The target was the MTTase N-terminal domain of tRNA-2-methylthio-N(6)-dimethylallyladenosine synthase from Rhodopseudomonas palustris: RKLHIKSFGCQMNVYDAQRMVDALAPEGFVETANADEADLVILNTCHIREKASEKVYSELGRLRVAKDEAALQGRRMNIAVAGCVAQAEGAEIIRRQPAVDVVVGPQSYHHLPQLLAEAAR

Our starting binder was an antibody Fv: VH: QVQLVQSGAEVKKPGASVKVSCKASGYTFTYELMNWVRQAPRQGLEWMGMILPNDGATRYAQKFKDRVTMTRDTSTSTVYMELSSLRSEDTAVYYCAREDSDVYTEIEKDYWGQGTLVTVSS VL: DIVMTQTPLSLSVTPGQPASISCRSSESLLHSDGNTYLYWYLHKPGQPPQLLIYLVSNRFSGVPDRFSGSGSGTDFTLKISRVEAEDVGVYYCMQDDKLPDTFGGGTKVEIK

A model of the two together, with the target as the first chain:
């Protein structure tokens, strides 16, 4: 299975992205640079500024379209939101964008495999 | 190409409301934030707020929070800014300005509408 | 709100000569993500404002290389290496680190 992580801001989110890659590697996820082929796209929101939280919802709109396109070809693409916006807004993320499958705060990245398994049901 | 075309100039009396439109073309309307910025005579630029056309969520500057309403119509790719309880100091040119939401570039207010003059006079 | 202070208020420049505009913010514009959210705009007569520089020093598409931005923290500078007639207008700095977005008071550049 293929994983794409899309991080807000610059490379300062690299550490959190690597933690999520490491948490999902035992589940057979291999990182890809191409979101179009990914089975899971994680929107990494650590260390973002107040205005950028609305840009997260812009990007989720784009990811919803990609998820819908994958479904037309019989493929399920999951969307996760991770990091500070996930922690701050929680369930509101799914209310504003129902296409989001998983919301995970910075202290819960080790739960990613479980959360994804639950979302698959 | 990206274009933002605003409604025409308006003259209003104190206490009235004004609704300015901004029609977008040349990009996917629902994905990019839209700001409203005004400029009163002999003054600088003042940010009023923004709207995400995708779900209509708004953020307003505290100064305008009680008097401004921003809405959108996704079928016409148009955002609206309505300012109520107008006073003479609201005389200004009102601009819409697109916010590029690309997470890698952080380019801000890259395209602006032509401006809409609102004159508030007795 | 972050206050943005520009100097000078106006600048009269002989064509071909350099110009320099200063912008100071009331607090650091460096965010914990490593970016500094400082932008420069030019408002030419009869036209909408146009973006010149984003994130302190990056020229926006189509902006001539005679424009350059620099600075850090609270102190920023826009330089025009050789002012041309088309550069006339009011220059604004803007911060987008914290809401509300705030602009400097503007610097009017004229040709003498």
């Amino acid at each position: 299975r293929k994983l794409h992580i899309k991080s807000f801001g610059c490379q300062m989110n690299v550490y959190d992205a690597q933690r999520m890659v490491d948490a999902l590697a035992p589940e057979g996820f291999v990182e890809t640079a191409n979101a179009d082929e990914a089975d899971l796209v994680i929107l990494n929101t650590c260390h973002i500024r107040e205005k950028a939280s609305e840009k997260v919802y812009s990007e989720l709109g784009r990811l919803r379209v990609a998820k819908d396109e994958a479904a037309l070809q019989g493929r399920r693409m999951n969307i996760a939101v991770a990091g500070c916006v996930a922690q701050a807004e929680g369930a509101e993320i799914i209310r504003r964008q129902p296409a989001v499958d998983v919301v995970v705060g910075p202290q819960s990245y080790h739960h990613l495999p479980q959360l994804l398994a639950e979302a698959a049901r | 190409q990206v274009q933002l075309v605003q409604s025409g100039a308006e003259v209003k009396k104190p206490g009235a409301s004004v609704k300015v439109s901004c029609k977008a073309s040349g990009y996917t309307f629902t994905y990019e934030l839209m700001n409203w910025v005004r400029q009163a005579p002999r003054q600088g630029l003042e940010w009023m707020g923004m709207i995400l056309p995708n779900d209509g969520a708004t953020r307003y500057a505290q100064k305008f929070k009680d008097r401004v309403t921003m809405t959108r119509d996704t079928s016409t790719s148009t955002v609206y800014m309505e300012l109520s309880s107008l006073r003479s100091e609201d005389t200004a040119v009102y601009y819409c300005a697109r916010e590029d939401s690309d997470v890698y570039t952080e380019i801000e207010k890259d395209y602006w509408g032509q401006g809409t003059l609102v004159t508030v006079s007795s | 709100d972050i206050v943005m202070t520009q100097t000078p208020l106006s600048l009269s420049v002989t064509p071909g000569q350099p110009a320099s505009i200063s912008c100071r913010s009331s607090e650091s514009l460096l965010h914990s993500d490593g970016n500094t959210y400082l932008y420069w705009y030019l408002h030419k007569p009869g036209q909408p404002p146009q973006l010149l520089i984003y994130l302190v020093s990056n020229r926006f598409s189509g902006v001539p290389d005679r424009f350059s931005g620099s600075g850090s923290g609270t102190d920023f500078t826009l330089k025009i290496s050789r002012v041309e007639a088309e550069d006339v207008g009011v220059y604004y700095c803007m911060q987008d680190d914290k809401l509300p977005d705030t602009f400097g008071g503007g610097t009017k550049v004229e040709i003498k």

The site centred on a helix bearing Lys51, Lys55 and Arg62 alongside acidic Glu50 and Glu54, with Phe8, Arg49 and Arg96 nearby. Binder residues carry HC or LC, for heavy or light chain, and unlabelled residues are the target's. Numbering is sequential along each chain.

Every structure and outcome here was computed, with nothing measured in a laboratory. Each variant was built on and compared with the reference, the best design so far, initially the starting Fv.

## Variant 1

HC Asp55 paired with Arg96, LC His31 hydrogen-bonded to the His47 and Arg49 backbone, and LC Asp33 grazed His47. With HC D55E, LC H31F and LC D33N, predicted binding held steady. HC Glu55 kept the salt bridge, and LC Asn33 bonded to His47, perhaps covering for a phenylalanine that could only pack.

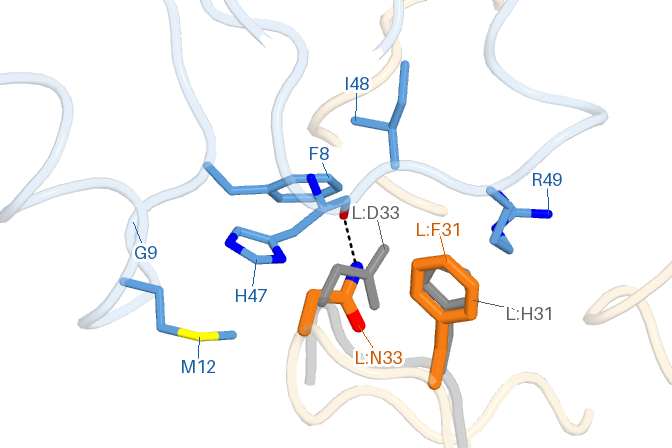
LC H31F and D33N, old side chains gray and new orange, with target His47, Ile48 and Arg49 in blue. Throughout, dashed lines are the polar contacts of just the one model drawn; some don't hold up in repeat predictions, and the text doesn't count them.

## Variant 2

HC Leu52 rested on Tyr57 and Ser58, HC Arg59 bridged Glu50 and Glu54, and LC Asp33 skimmed Cys10. Here HC L52R, HC R59P and LC D33I reduced modelled binding. HC Arg52 reached Glu54 but approached positive Arg96, while proline gave up the original bridges; both plausibly hurt.

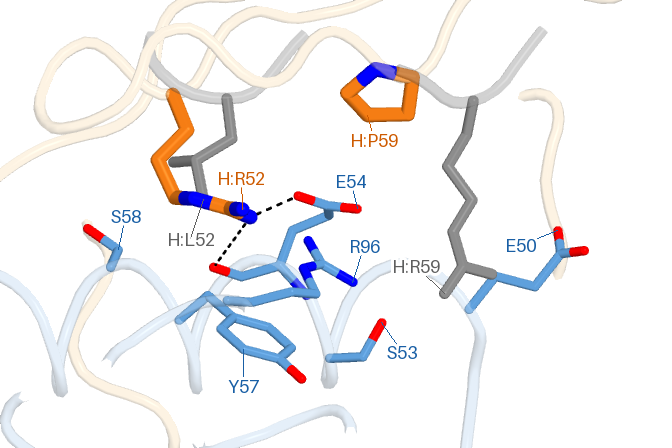
HC L52R and R59P with Glu50, Glu54, Tyr57 and Arg96.

## Variant 3

HC Glu108 paired with Arg49, Lys51 and Lys55, LC Tyr37 lay against Arg49, and LC Asn35 had no stable partner. For HC E108Y, LC N35Y and LC Y37W, the prediction was probably weaker binding. The tryptophan retained Arg49, neither new tyrosine engaged, and the binder shifted, obscuring the cause.

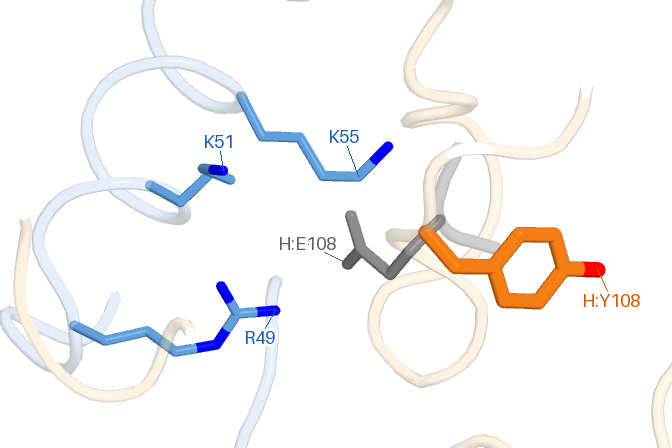
HC E108Y with Arg49, Lys51 and Lys55.

## Variant 4

HC Val103 touched Phe8, while LC Ser32 and LC Asp33 brushed His47. After HC V103S, LC S32W and LC D33L, computed affinity was probably lower. The new serine and leucine bonded to the backbone of Ser7 and Gln11, respectively, but lost packing along the helix may have outweighed that.

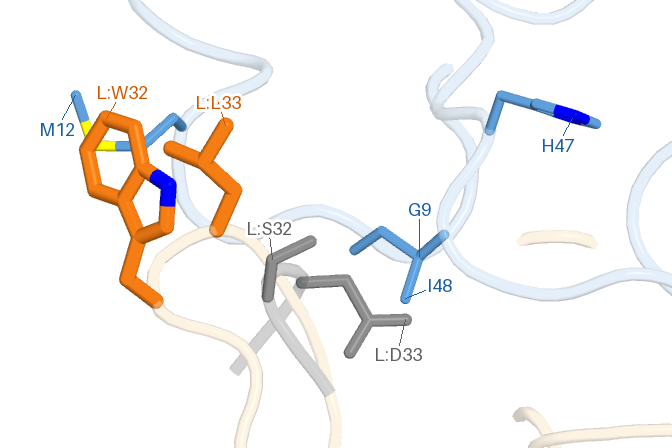
LC D33L and S32W with Gly9, Met12 and His47.

## Variant 5

HC V103L, HC E108Y and LC S32H changed the residues meeting Phe8, the basic cluster around Lys51 and, faintly, His47. They left the binder no more or less sticky in the model. Only LC His32 engaged, against His47, suggesting that the HC Glu108 bridges were dispensable.

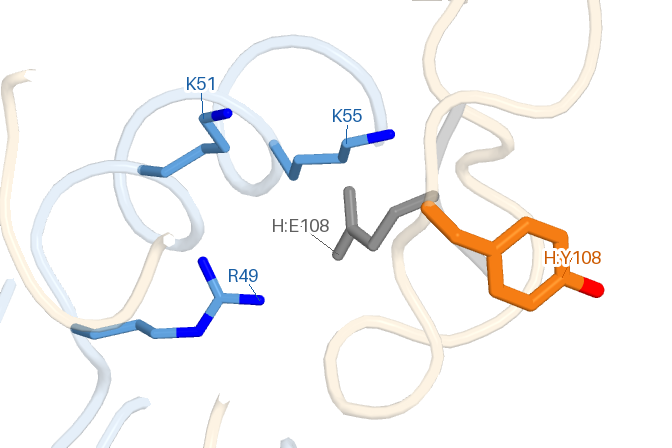
HC E108Y beside Arg49, Lys51 and Lys55.

## Variant 6

Next came HC D55N, HC S101D and LC H31D, replacing partners of Arg96, Ser58 and the His47 loop. Binding stayed level, per the model. The binder shifted and lost the Arg96 bridge, but HC Asp101 paired with Arg62, possibly compensating.

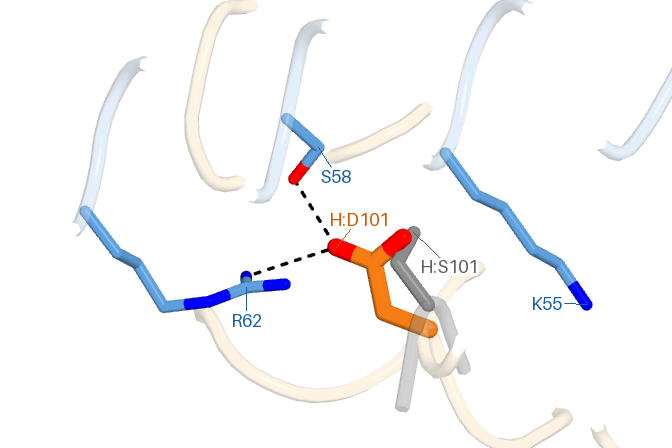
HC S101D with Lys55, Ser58 and Arg62.

## Variant 7

HC Arg59 held the acidic pair, HC Glu108 the basic cluster, and LC Asn35 nothing steadily. In this binder, HC R59N, HC E108W and LC N35F reduced predicted binding. No replacement made more than a glancing contact. Losing the bridges to Glu50 and Glu54 seemed the likeliest cost.

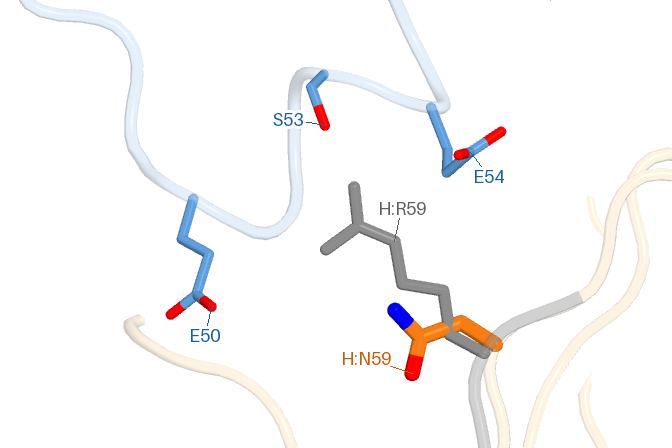
HC R59N with Glu50, Ser53 and Glu54.

## Variant 8

HC Tyr31 covered Gly61 and Arg62, HC Ser101 met Lys55 and Ser58, and LC His31 held the His47 loop. For HC Y31F, HC S101D and LC H31F, predicted binding was about unchanged. HC Phe31 reached Val65, but HC Glu99 lost Lys55, so gains and losses may have cancelled.

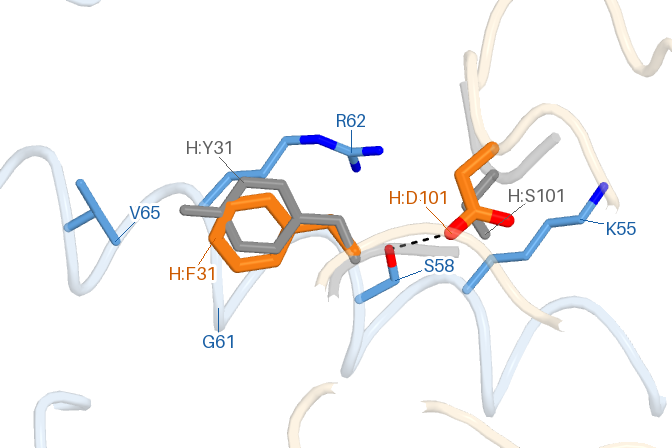
HC Y31F and S101D with Lys55, Ser58, Arg62 and Val65.

## Variant 9

HC Glu99 bridged Lys51 and Lys55, LC His31 bonded to the His47 loop, and LC Asp33 skirted it. With HC E99Q, LC H31Q and LC D33I, modelled affinity fell. Both glutamines merely packed, and the isoleucine's contacts with Cys10, Met12 and Cys46 apparently could not replace the lost polar interactions.

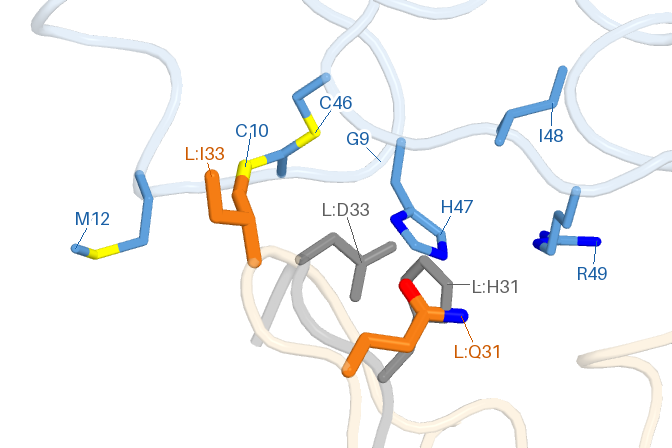
LC D33I and H31Q with Cys10, Met12, Cys46 and His47.

## Variant 10

HC Tyr31 leaned on Gly61 and Arg62, HC Asn54 grazed Gln97, and LC Leu99 covered Glu50 and Lys51. On trying HC Y31E, HC N54Y and LC L99R, we saw predicted binding drop. HC Glu31 paired with Arg62 and HC Tyr54 bonded to Gln97, but LC Arg99 lay against Lys51, perhaps a poor place for positive charge.

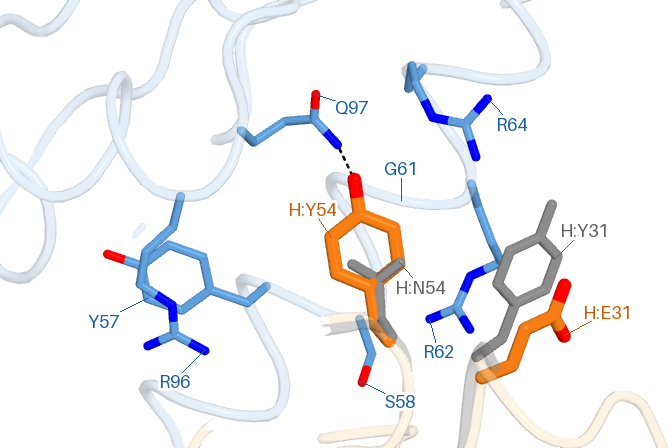
HC Y31E and N54Y with Gly61, Arg62 and Gln97.

## Variant 11

HC Tyr31 contacted Gly61 and Arg62, HC Ala57 skimmed Glu54 and Arg96, and LC Asp101 bridged Lys51. Here HC Y31N, HC A57Y and LC D101Q reduced computed binding. HC Tyr57 added packing, probably too little to offset losing the Lys51 bridge and the ring over Gly61.

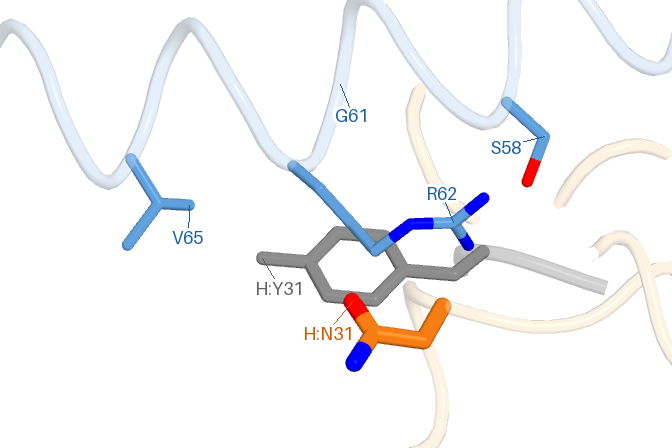
HC Y31N with Ser58, Gly61 and Arg62.

## Variant 12

HC S101Q, HC V103I and HC E108F replaced partners of Ser58, Phe8 and the basic cluster. The prediction was weaker binding than the reference. Isoleucine kept Phe8, but the other two scarcely engaged, and HC Arg59 lost Glu54, suggesting a cost spread across the site.

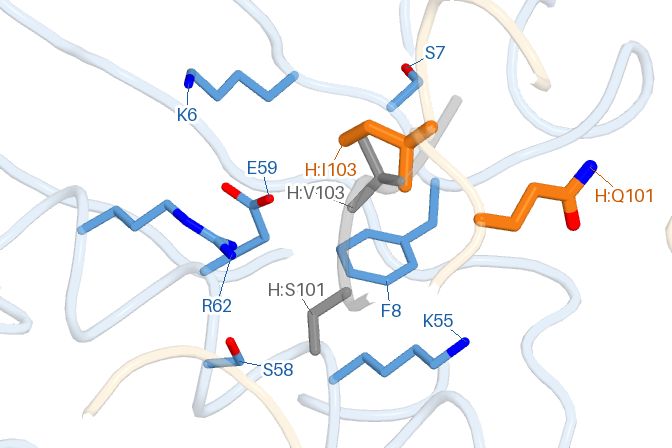
HC V103I and S101Q with Phe8, Lys55 and Ser58.

## Variant 13

HC Ala57 brushed Arg96, HC Glu108 bridged the basic cluster, and LC His31 bonded to His47 and Arg49. As a result of HC A57V, HC E108S and LC H31Y, some predicted affinity was probably lost. Valine settled against Arg96, but tyrosine missed the His47 bond and HC Met50 left the helix, either possibly contributing.

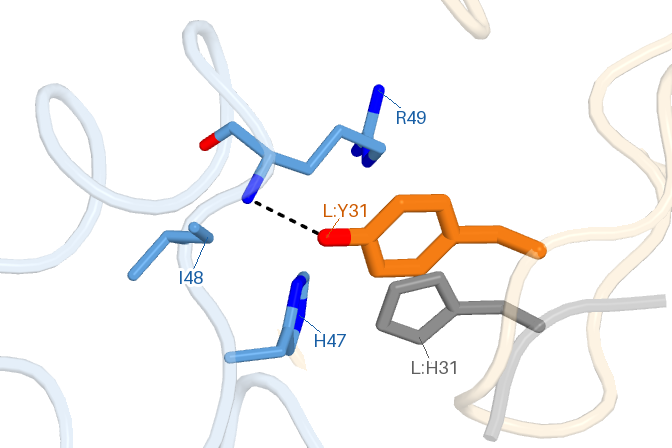
LC H31Y with His47, Ile48 and Arg49.

## Variant 14

HC Y104E, LC D33N and LC D97L altered residues that only grazed Ser7, His47 and Arg49, respectively. They rendered the binder about equally sticky, by prediction. LC Asn33 bonded to the His47 backbone, while the others stayed peripheral, presumably why little changed.

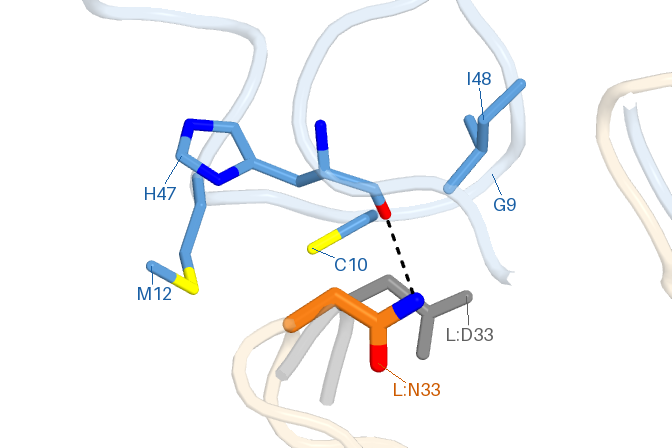
LC D33N with Gly9, Cys10 and His47.

## Variant 15

HC Tyr31 sat on Gly61 and Arg62, HC Ala57 hardly reached Arg96, and HC Val103 touched Phe8. With HC Y31F, A57V and V103L, predicted binding rose, and this became the reference. HC Phe31 added Val65, HC Val57 pressed on Arg96, and HC Leu103 nestled among Phe8, Ala52, Lys55 and Val56. Broader nonpolar packing likely helped, though each mutation had appeared earlier in a variant that gained nothing.

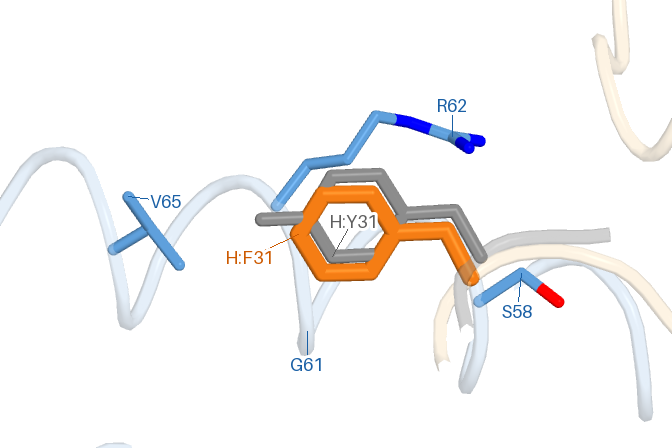
HC Y31F with Gly61, Arg62 and Val65.

## Variant 16

HC Leu52 touched Tyr57 and Ser58, LC Asp96 bridged Arg49 and Lys51, and LC Leu99 met Glu50. In this binder, HC L52N, LC D96E and LC L99I slightly boosted modelled binding and were carried forward. The glutamate kept both bridges, while asparagine bonded to Glu54 and isoleucine added Lys51, either a possible source of the gain.

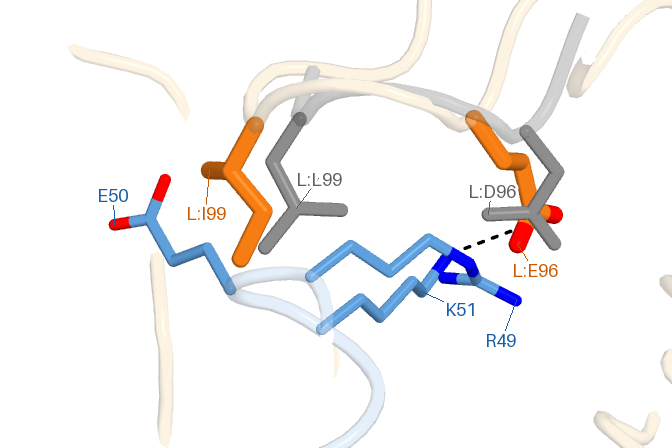
LC D96E and L99I with Arg49, Glu50 and Lys51.

## Variant 17

HC N52L, HC V57A and LC H31R replaced partners of Glu54, Arg96 and the His47 loop. Predicted binding came out weaker than the reference. The reversions surrendered the Glu54 bond and Arg96 packing, and LC Arg31 lay against positive Arg49. Any of these could have mattered.

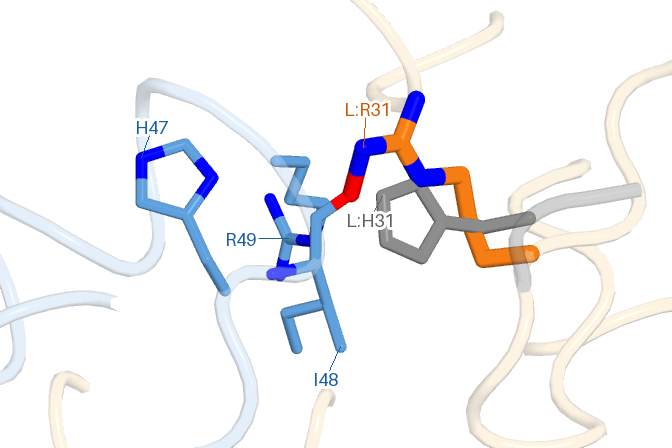
LC H31R with His47, Ile48 and Arg49.

## Variant 18

HC Asp55 bridged Arg96, LC His31 bonded to the His47 loop, and LC Asp33 now rested on Gly9. Through HC D55N, LC H31Y and LC D33G, a great deal of computed affinity was lost. Tyrosine retained only Ile48, and the others made glancing contacts. HC D55N had been tolerated before, so loosening both flanks together may have done the damage.

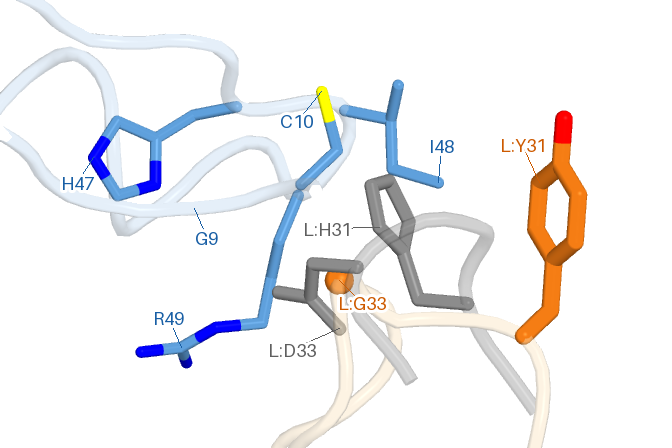
LC H31Y and D33G with Gly9, His47, Ile48 and Arg49.

## Variant 19

HC Glu108 bridged Arg49 and Lys55, LC Asp97 grazed Arg49, and LC Ile99 covered Glu50 and Lys51. HC E108G, LC D97L and LC I99L made the binder stickier in the model, giving a new reference. Glycine had no stable partner and the leucines kept their predecessors' contacts. HC Glu99 gained a Lys55 bridge, but the contacts did not clearly explain the improvement.

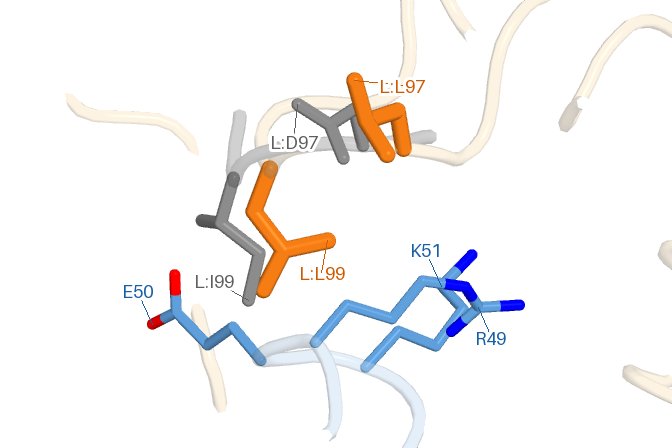
LC I99L and D97L with Arg49, Glu50 and Lys51.

## What the predictions favored

Variant 19 was the overall best, predicted to bind far better than the start. It carried HC Y31F, L52N, A57V, V103L and E108G, with LC D96E and D97L: VH: QVQLVQSGAEVKKPGASVKVSCKASGYTFTFELMNWVRQAPRQGLEWMGMINPNDGVTRYAQKFKDRVTMTRDTSTSTVYMELSSLRSEDTAVYYCAREDSDLYTEIGKDYWGQGTLVTVSS VL: DIVMTQTPLSLSVTPGQPASISCRSSESLLHSDGNTYLYWYLHKPGQPPQLLIYLVSNRFSGVPDRFSGSGSGTDFTLKISRVEAEDVGVYYCMQELKLPDTFGGGTKVEIK

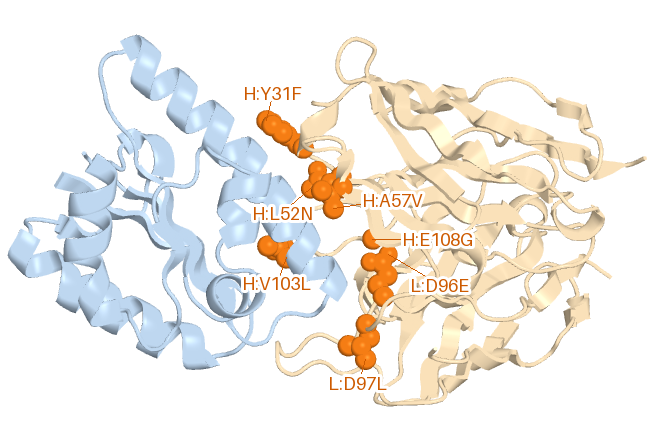
The final complex, target pale blue and binder pale orange, with side chains that differ from the start as orange spheres.

So what did this target want? The predictions favored well-placed opposite charges: HC Glu99, HC Glu106, LC Glu96 and LC Asp101 around Arg49, Lys51 and Lys55, HC Asp55 at Arg96, and HC Arg59 across Glu50 and Glu54.

Around those charges they favored nonpolar packing, with HC Phe31 reaching Val65, HC Val57 against Arg96, HC Leu103 between Phe8 and the helix, and LC Leu99 over Glu50 and Lys51. Histidine was the safest choice at LC position 31, though phenylalanine and aspartate were tolerated. Not every salt bridge needed keeping, since the best design had glycine at HC position 108.

Because mutations always came in groups, these preferences remained inferences. With that caution, the predictions argued against removing the charge of HC Arg59, HC Glu99 or LC Asp101, against tyrosine at LC position 31, and against arginine at HC position 52 or LC positions 31 and 99, where it faced the target's own positive residues.